Designing a minibinder against a CobE/GbiG C-terminal domain

The site on this CobE/GbiG C-terminal domain-containing protein from Alphaproteobacteria mixes charged side chains with oily ones, many of them in loops. A binder must cover nonpolar surface without stranding polar groups that water would otherwise satisfy. Ours is a three-helix minibinder of 94 residues. All structures and binding outcomes here are computed, and none has been measured.

Target: MIAGIGFKSTVTITSFNELFESYIKRYSAFTVATSKEKAINAVFLKFVSTNHLKLVQIEEDAIYNIITPTVSHLSKKFKNVGSFCEAAALAAGGSASKIICERKISSDRLATIAIAETDGD

Starting binder: SKIAEFEAVLAEYKAKGEELAALHEAAEKAGNVKEMDRLEKEAEKLMPQIIEEMEKIEKEIKKEKSPRRKRRLQALLQMFMSLFRLVESLQPGH

The two are predicted to dock like this:
């Protein structure tokens, strides 16, 4: 089980703790995935450390398969991948993974989560 | 001209996108989640409109024979792409 996580720069520990209690614990999704850019956020890193989560950092091109910034890439992203956190979960889970929990949004709207099941789980 | 038409649409969509971004930043700072939700939905409606304009510009670039006009169209496409990324950044989890 892999939790793909997205968040705004203003995210709080409360935002992440809500997602932990409601989804990470429920699905036993103790491997969390986000982009390299997001994984430097201090609140996120504290959340990961405090809860002993395994962190997978994903290259943004692996999430969106972007070689160049073209309109066809943006159209495919918009049509074929529902959200950042779902894309992060699938990228970390690999080609055989599937979404078992669609994007959920924290009550303050500052963080998102999706859960992917992998064959190797 | 087609370039002037694209510039007019860019000005209109940029004004809307920048307004949404400013209002969303204020709602976020105030913890106004209902307003954040409303603004995020408005941004979501604007995103396919921006993509449609970018698709039109790509078609014009393919037809364009003048290197100078092609460069202007390419610059416009990049401006629409930047606007799309601004509006996309308003979505939940970004």
């Amino acid at each position: 089980m892999i939790a793909g996580i997205g968040f705004k720069s203003t995210v709080t520990i409360t935002s992440f703790n809500e997602l932990f209690e409601s989804y990470i614990k429920r699905y036993s999704a103790f491997t969390v995935a986000t982009s390299k850019e997001k994984a430097i956020n201090a609140v996120f890193l504290k959340f990961v450390s405090t809860n002993h989560l395994k962190l997978v950092q994903i290259e943004e091109d692996a999430i969106y398969n972007i070689i160049t910034p073209t309109v066809s890439h943006l159209s495919k992203k918009f049509k074929n991948v529902g959200s950042f956190c779902e894309a992060a979960a699938l990228a970390a889970g690999g080609s055989a993974s599937k979404i078992i929990c669609e994007r959920k949004i924290s009550s303050d709207r500052l963080a998102t989560i999706a859960i992917a099941e992998t064959d190797g789980d | 001209s087609k370039i002037a038409e694209f510039e007019a649409v860019l000005a209109e969509y940029k004004a809307k996108g920048e307004e949404l971004a400013a209002l969303h930043e204020a709602a976020e700072k105030a913890g106004n989640v209902k307003e954040m939700d409303r603004l995020e939905k408005e941004a979501e409606k604007l995103m396919p409109q921006i993509i449609e304009e970018m698709e039109k510009i790509e078609k014009e670039i393919k037809k364009e024979k003048s290197p100078r006009r092609k460069r202007r169209l390419q610059a416009l496409l990049q401006m629409f792409m930047s606007l799309f990324r601004l509006v996309e950044s308003l979505q939940p989890g970004h």

Every mutation is in the binder, and each mutant is built from and compared with the best design so far.

1. In the binder's tail, P92 rests against the target's I105. What is the binding consequence of changing P to S at position 92? Prediction: Greatly reduced binding. The mutant has no reliable placement on the target and is dropped. Proline offers both a nonpolar ring and a constrained backbone, so serine probably costs packing and tail rigidity together.

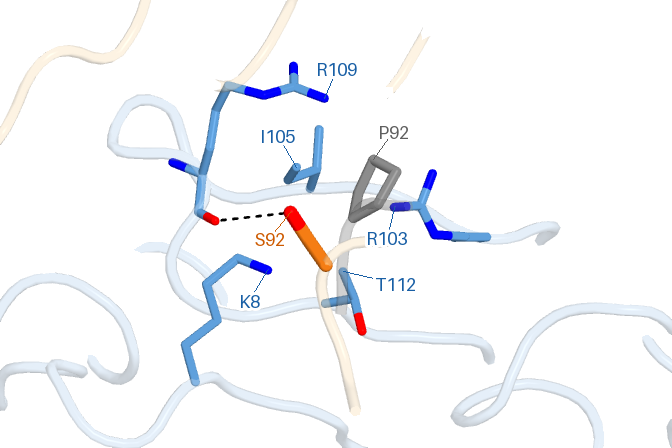
P to S at position 92 near target I105 and R103, with the old side chain gray, the new one orange and target residues blue. The close-ups each come from a single predicted structure, whose polar contacts are dashed; a bond that most other predictions lack is treated as absent in the text.

2. V33 in helix 2 leans on target D108 and R109, while L77 in helix 3 grazes target V71. Do V to N at position 33 and L to S at position 77 weaken or strengthen the grip? Prediction: They weaken it. The pose becomes uncertain, and neither is kept. Both trade nonpolar side chains for polar ones, which could disturb the interface or the binder's own packing.

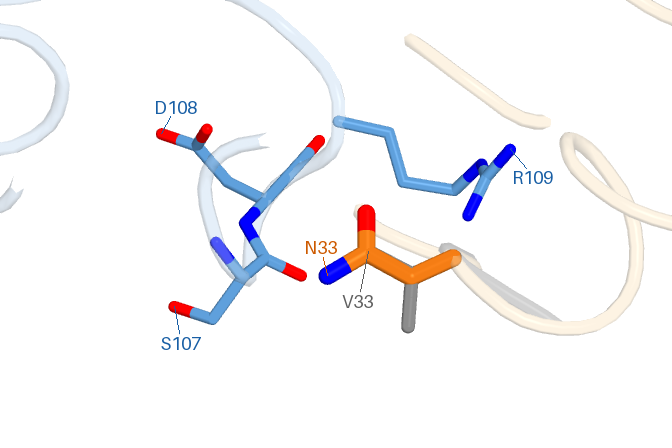
V to N at position 33, laid onto the earlier pose, with target S107, D108 and R109.

3. E40 in helix 2 forms a salt bridge with target R109. Is it true that E to P at position 40 leaves binding unaffected? Prediction: No, binding drops. No dependable pose emerges, and E40 stays. Proline removes the charge and lacks the backbone NH that a helix needs, and either loss could be responsible.

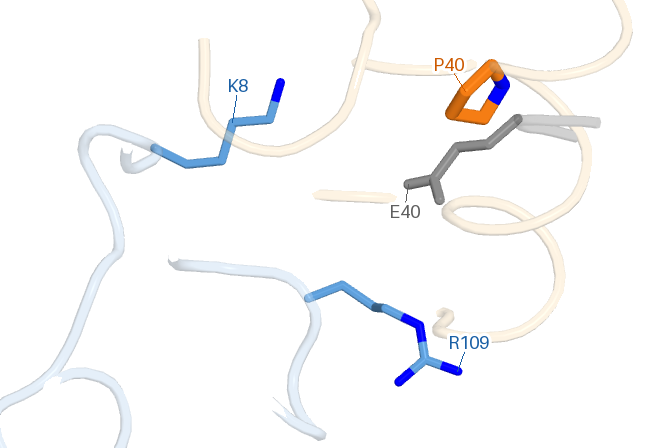
E to P at position 40, with target K8 and R109.

4. H24 in helix 1 lies against target K8, and Q78 in helix 3 has no lasting target contact. Do H to E at position 24 and Q to R at position 78 make a better binder? Prediction: No, it is about the same. Binder E24 and E28 both form salt bridges with K8, while R78 stays unengaged. The new ion pairs may only repay the cost of shedding water. Neither mutation is kept.

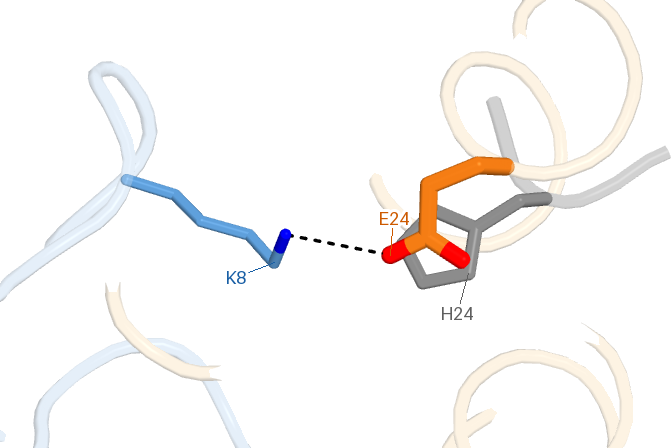
H to E at position 24, with target K8.

5. D37 in helix 2 forms a salt bridge with target R109. In the tail, P92 meets target I105, G93 hydrogen-bonds backbone to backbone with target F7, and H94 brushes target F7, K8, K38, Y64 and F84. Is affinity enhanced by D to Q at position 37, P to V at 92, G to M at 93 and H to M at 94? Prediction: No, greatly diminished. The mutant finds no convincing pose and is discarded. Losing P92 was damaging alone, but the missing charge or added tail bulk may also contribute.

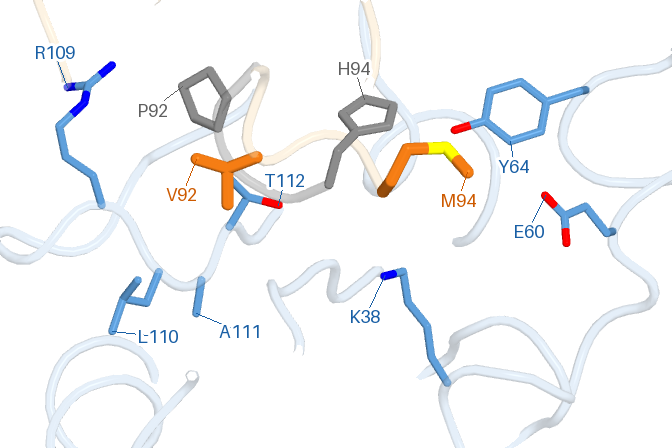
P to V at position 92 and H to M at 94, with target residues including K38, Y64 and R109.

6. D37 pairs with target R109, and E88 in helix 3 forms a salt bridge with target K77. Do D to E at position 37 and E to W at position 88 improve recognition of the target? Prediction: Yes, recognition improves, and both are carried forward. E37 lies along R109 without the salt bridge. W88 settles against target Y64, I67, S83 and F84 and hydrogen-bonds to the backbone of target G82. Binder R85 also reaches target Y64, and binder E28 meets target K8, while binder M81 leaves target L74. An indole suits a nonpolar patch edged by a carbonyl, making W88 the likelier contributor, though it is not tested alone.

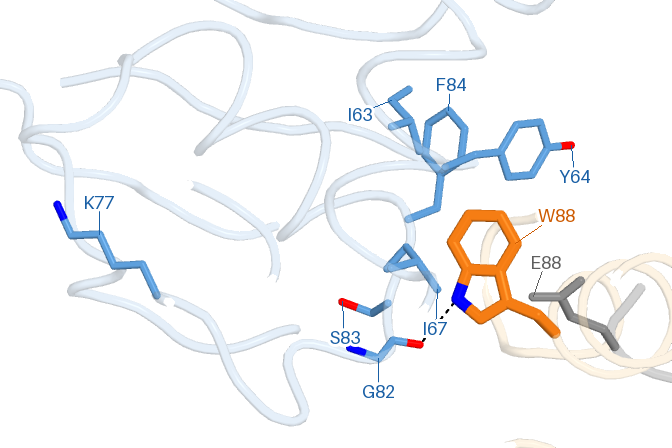
E to W at position 88, with target residues including Y64, I67, K77, G82 and F84.

7. E28 in helix 1 touches target K8 and L110 and hydrogen-bonds to target T10. How would you summarise the effect of E to M at position 28? Prediction: Essentially unaltered binding. M28 preserves the K8 and L110 contacts but loses the hydrogen bond, suggesting that this bond adds little or that nonpolar contact compensates. E28 remains.

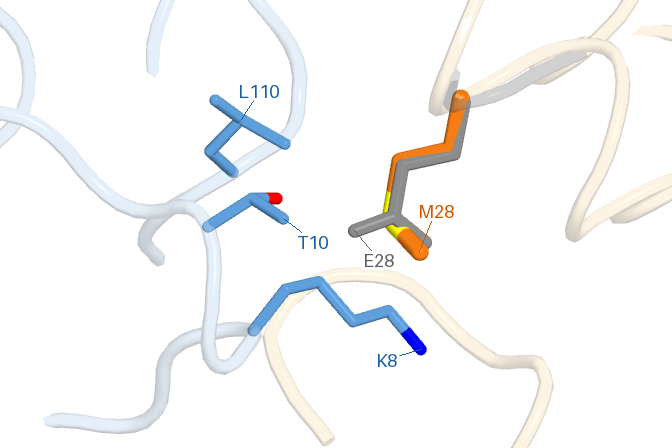
E to M at position 28, with target K8, T10 and L110.

8. E37 lies along target R109, and L90 at the end of helix 3 skims target K8. Would you expect E to R at position 37 and L to A at position 90 to loosen or tighten the grip? Prediction: They loosen it. R37 still touches R109 but brings positive charges together, and A90 makes no consistent contact. Repulsion is a plausible cause, although the shorter side chain at 90 may matter too. Both are rejected.

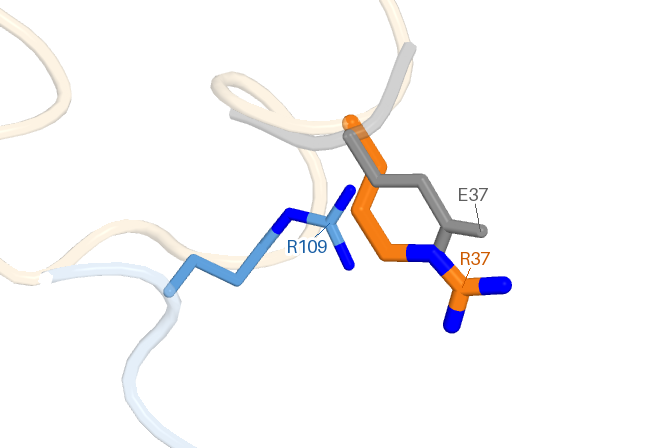
E to R at position 37, with target R109.

9. Again E37 sits against target R109, and L90 lightly contacts target K8. Is binding unaffected by E to L at position 37 and L to M at position 90? Prediction: No, it drops sharply, and neither is kept. L37 hardly reaches R109, and M90 only grazes K8. Binder M36 also loses R109, and binder P92 loses target R103. An acid at 37 may help hold helix 2 beside the arginine, but the two mutations cannot be separated.

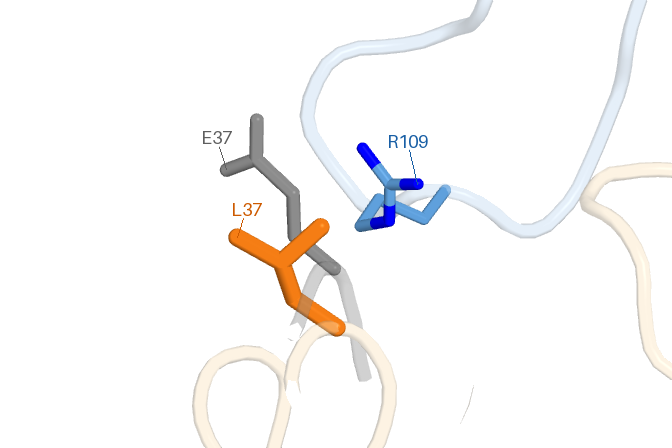
E to L at position 37, with target R109.

10. M36 and E37, neighbors in helix 2, both press against target R109. Do M to F at position 36 and E to L at position 37 make a better binder? Prediction: No, a much worse one. The pose is unreliable, and the mutant is set aside. A second poor result with L37 adds suspicion, although a rigid ring may also fit badly where flexible methionine sat.

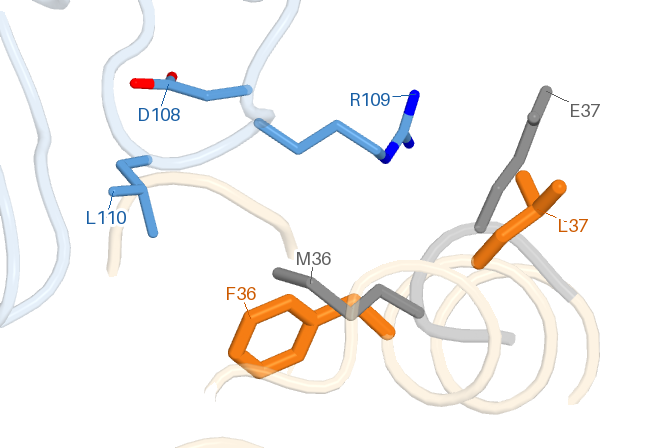
M to F at position 36 and E to L at 37, with target D108, R109 and L110.

11. V33 contacts target D108 and R109, and E37 also meets R109. The backbones of Q91 and H94 hydrogen-bond to target K8 and K38 respectively, and H94 touches target F84. Does affinity rise with V to P at position 33, E to L at 37, Q to N at 91 and H to R at 94? Prediction: No, it is greatly diminished. No trustworthy pose remains, and nothing is kept. Helix 2 and the tail change together, so the cause cannot be assigned.

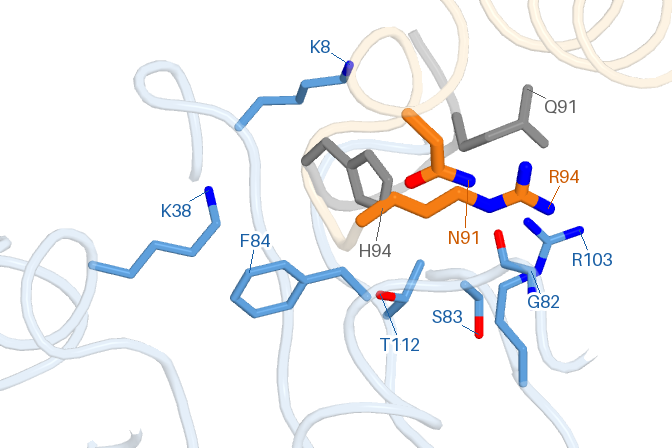
H to R at position 94 and Q to N at 91, laid onto the earlier pose, with target residues including K8, K38 and F84.

12. H24 grazes target K8, M36 meets target R109, and Q91 and H94 hold their backbone bonds to target K8 and K38. Does recognition improve with H to Y at position 24, M to Y at 36, Q to E at 91 and H to Q at 94? Prediction: No, recognition worsens, and the mutant is dropped. Y24 hydrogen-bonds to K8, E91 gains a salt bridge with target R103, and both backbone bonds survive. However, Y36 gives up R109 and only brushes target D108, while binder V33 loses D108 and binder E28 loses K8. The lost packing may outweigh the polar gains.

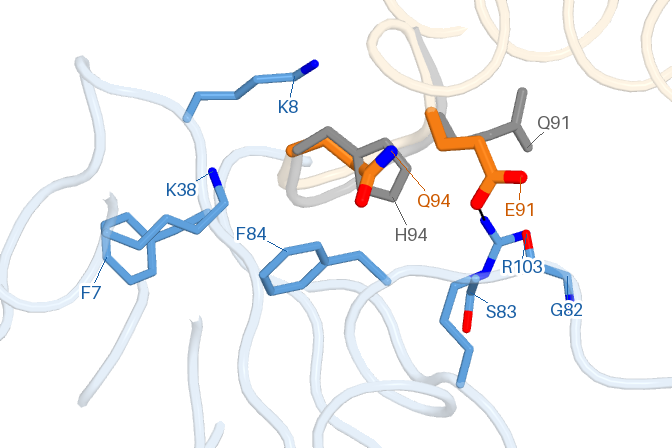
H to Q at position 94 and Q to E at 91, with target residues including K8, K38, F84 and R103.

13. H94, the binder's last residue, touches target F84 and bonds through its backbone to target K38. What does H to Y at position 94 mean for binding? Prediction: Enhanced binding, and this becomes the best design so far. Y94 retains those contacts, lies against K38 and hydrogen-bonds to target E60 and Y64. Binder Q91 gains contact with target F84, while binder W88 loses target S83. The longer side chain probably helps by carrying a hydroxyl to partners that histidine does not engage.

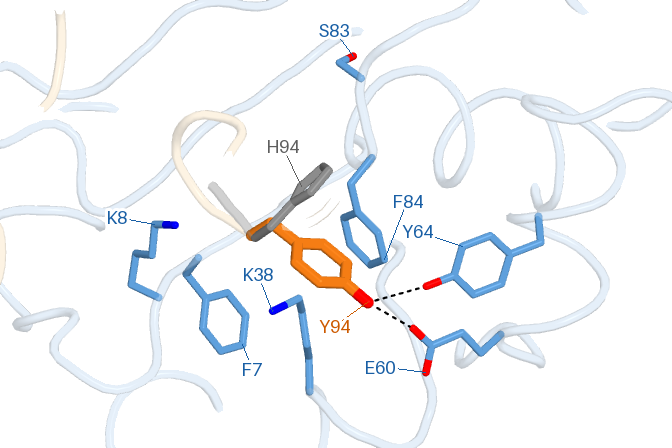
H to Y at position 94, with target residues including K38, E60, Y64 and F84.

14. E40 pairs with target R109, L77 grazes target V71, P92 rests on target R103 and I105, and Y94 engages target K38, E60, Y64 and F84. Is the grip weakened or strengthened by E to Y at position 40, L to Q at 77, P to N at 92 and Y to W at 94? Prediction: Greatly weakened, so none is kept. The pose shifts, with N92 moving to target S83 and F84, and W94 to target F7, K8 and R109 through T112. Y40 just reaches K8, and Q77 has no steady partner. Binder E37 gains a salt bridge with R109, but such new contacts apparently cannot replace the old arrangement.

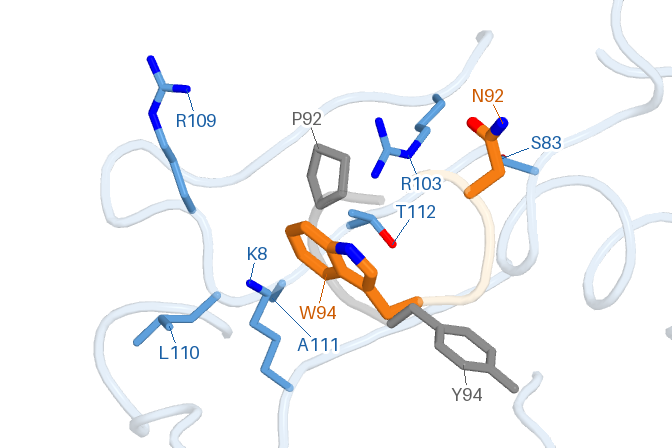
Y to W at position 94 and P to N at 92, with target residues including S83, R103, L110 and T112.

15. E58 in helix 2 touches target V71 and L74, while A26 in helix 1, M47 in helix 2 and Q78 in helix 3 currently lack steady target contacts. Is binding unaffected by A to E at position 26, M to L at 47, E to Q at 58 and Q to R at 78? Prediction: No, binding rises, and all four are carried forward. L47 now nestles against target V81, Q58 merely skims target T70, and E26 and R78 remain unengaged. The new nonpolar contact is a plausible reason, but no mutation is isolated, and the contacts may not tell the whole story.

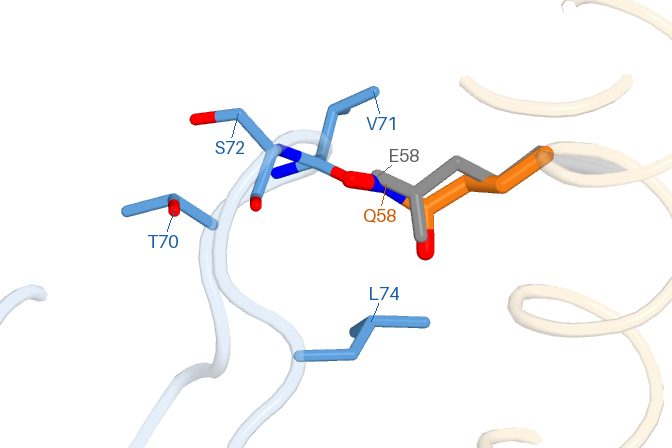
E to Q at position 58, with target T70, V71, S72 and L74.

16. Q91 in the tail now lies against target S83 and F84 and hydrogen-bonds to the backbone of that F84. Does Q to F at position 91 make a better binder? Prediction: No, a far worse one. The mutant has no credible pose, so Q91 stays. Phenylalanine cannot make the side-chain hydrogen bond, and its ring may be too bulky here.

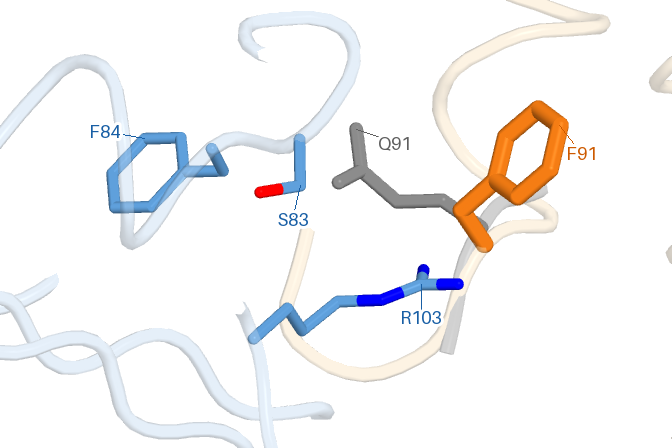
Q to F at position 91, with target S83, F84 and R103.

The best design overall is mutant 15, which also carries the mutations of mutants 6 and 13. It is predicted to bind far better than the starting design, with a confidently modelled interface.

Final binder: SKIAEFEAVLAEYKAKGEELAALHEEAEKAGNVKEMERLEKEAEKLLPQIIEEMEKIQKEIKKEKSPRRKRRLQALLRMFMSLFRLVWSLQPGY

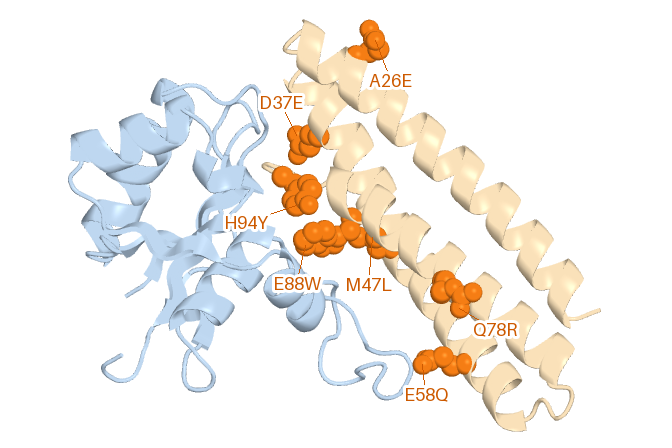
The whole final complex, with the target pale blue, the binder pale orange and side chains that differ from the start as orange spheres.

For this target, the predictions favor aromatic side chains that also make hydrogen bonds. Binder W88 covers target I63, Y64, I67 and F84 while bonding to the G82 backbone, and binder Y94 reaches target E60 and Y64. Between them, the favored tail has polar glutamine at 91, proline at 92 against target R103 and I105, and glycine at 93 pairing with the backbone of target F7.

Around target R109, the predictions favor valine and methionine at binder positions 33 and 36 and acids at 37 and 40, though most of this evidence comes from combined mutations. Leucine at binder position 47 appears to suit target V81. Binder positions 24 and 28 look more tolerant, and extra salt bridges to target K8 bring no clear predicted gain. The changes to avoid are replacing P92, putting phenylalanine at 91 or proline at 40 and, less certainly, placing leucine or arginine at 37.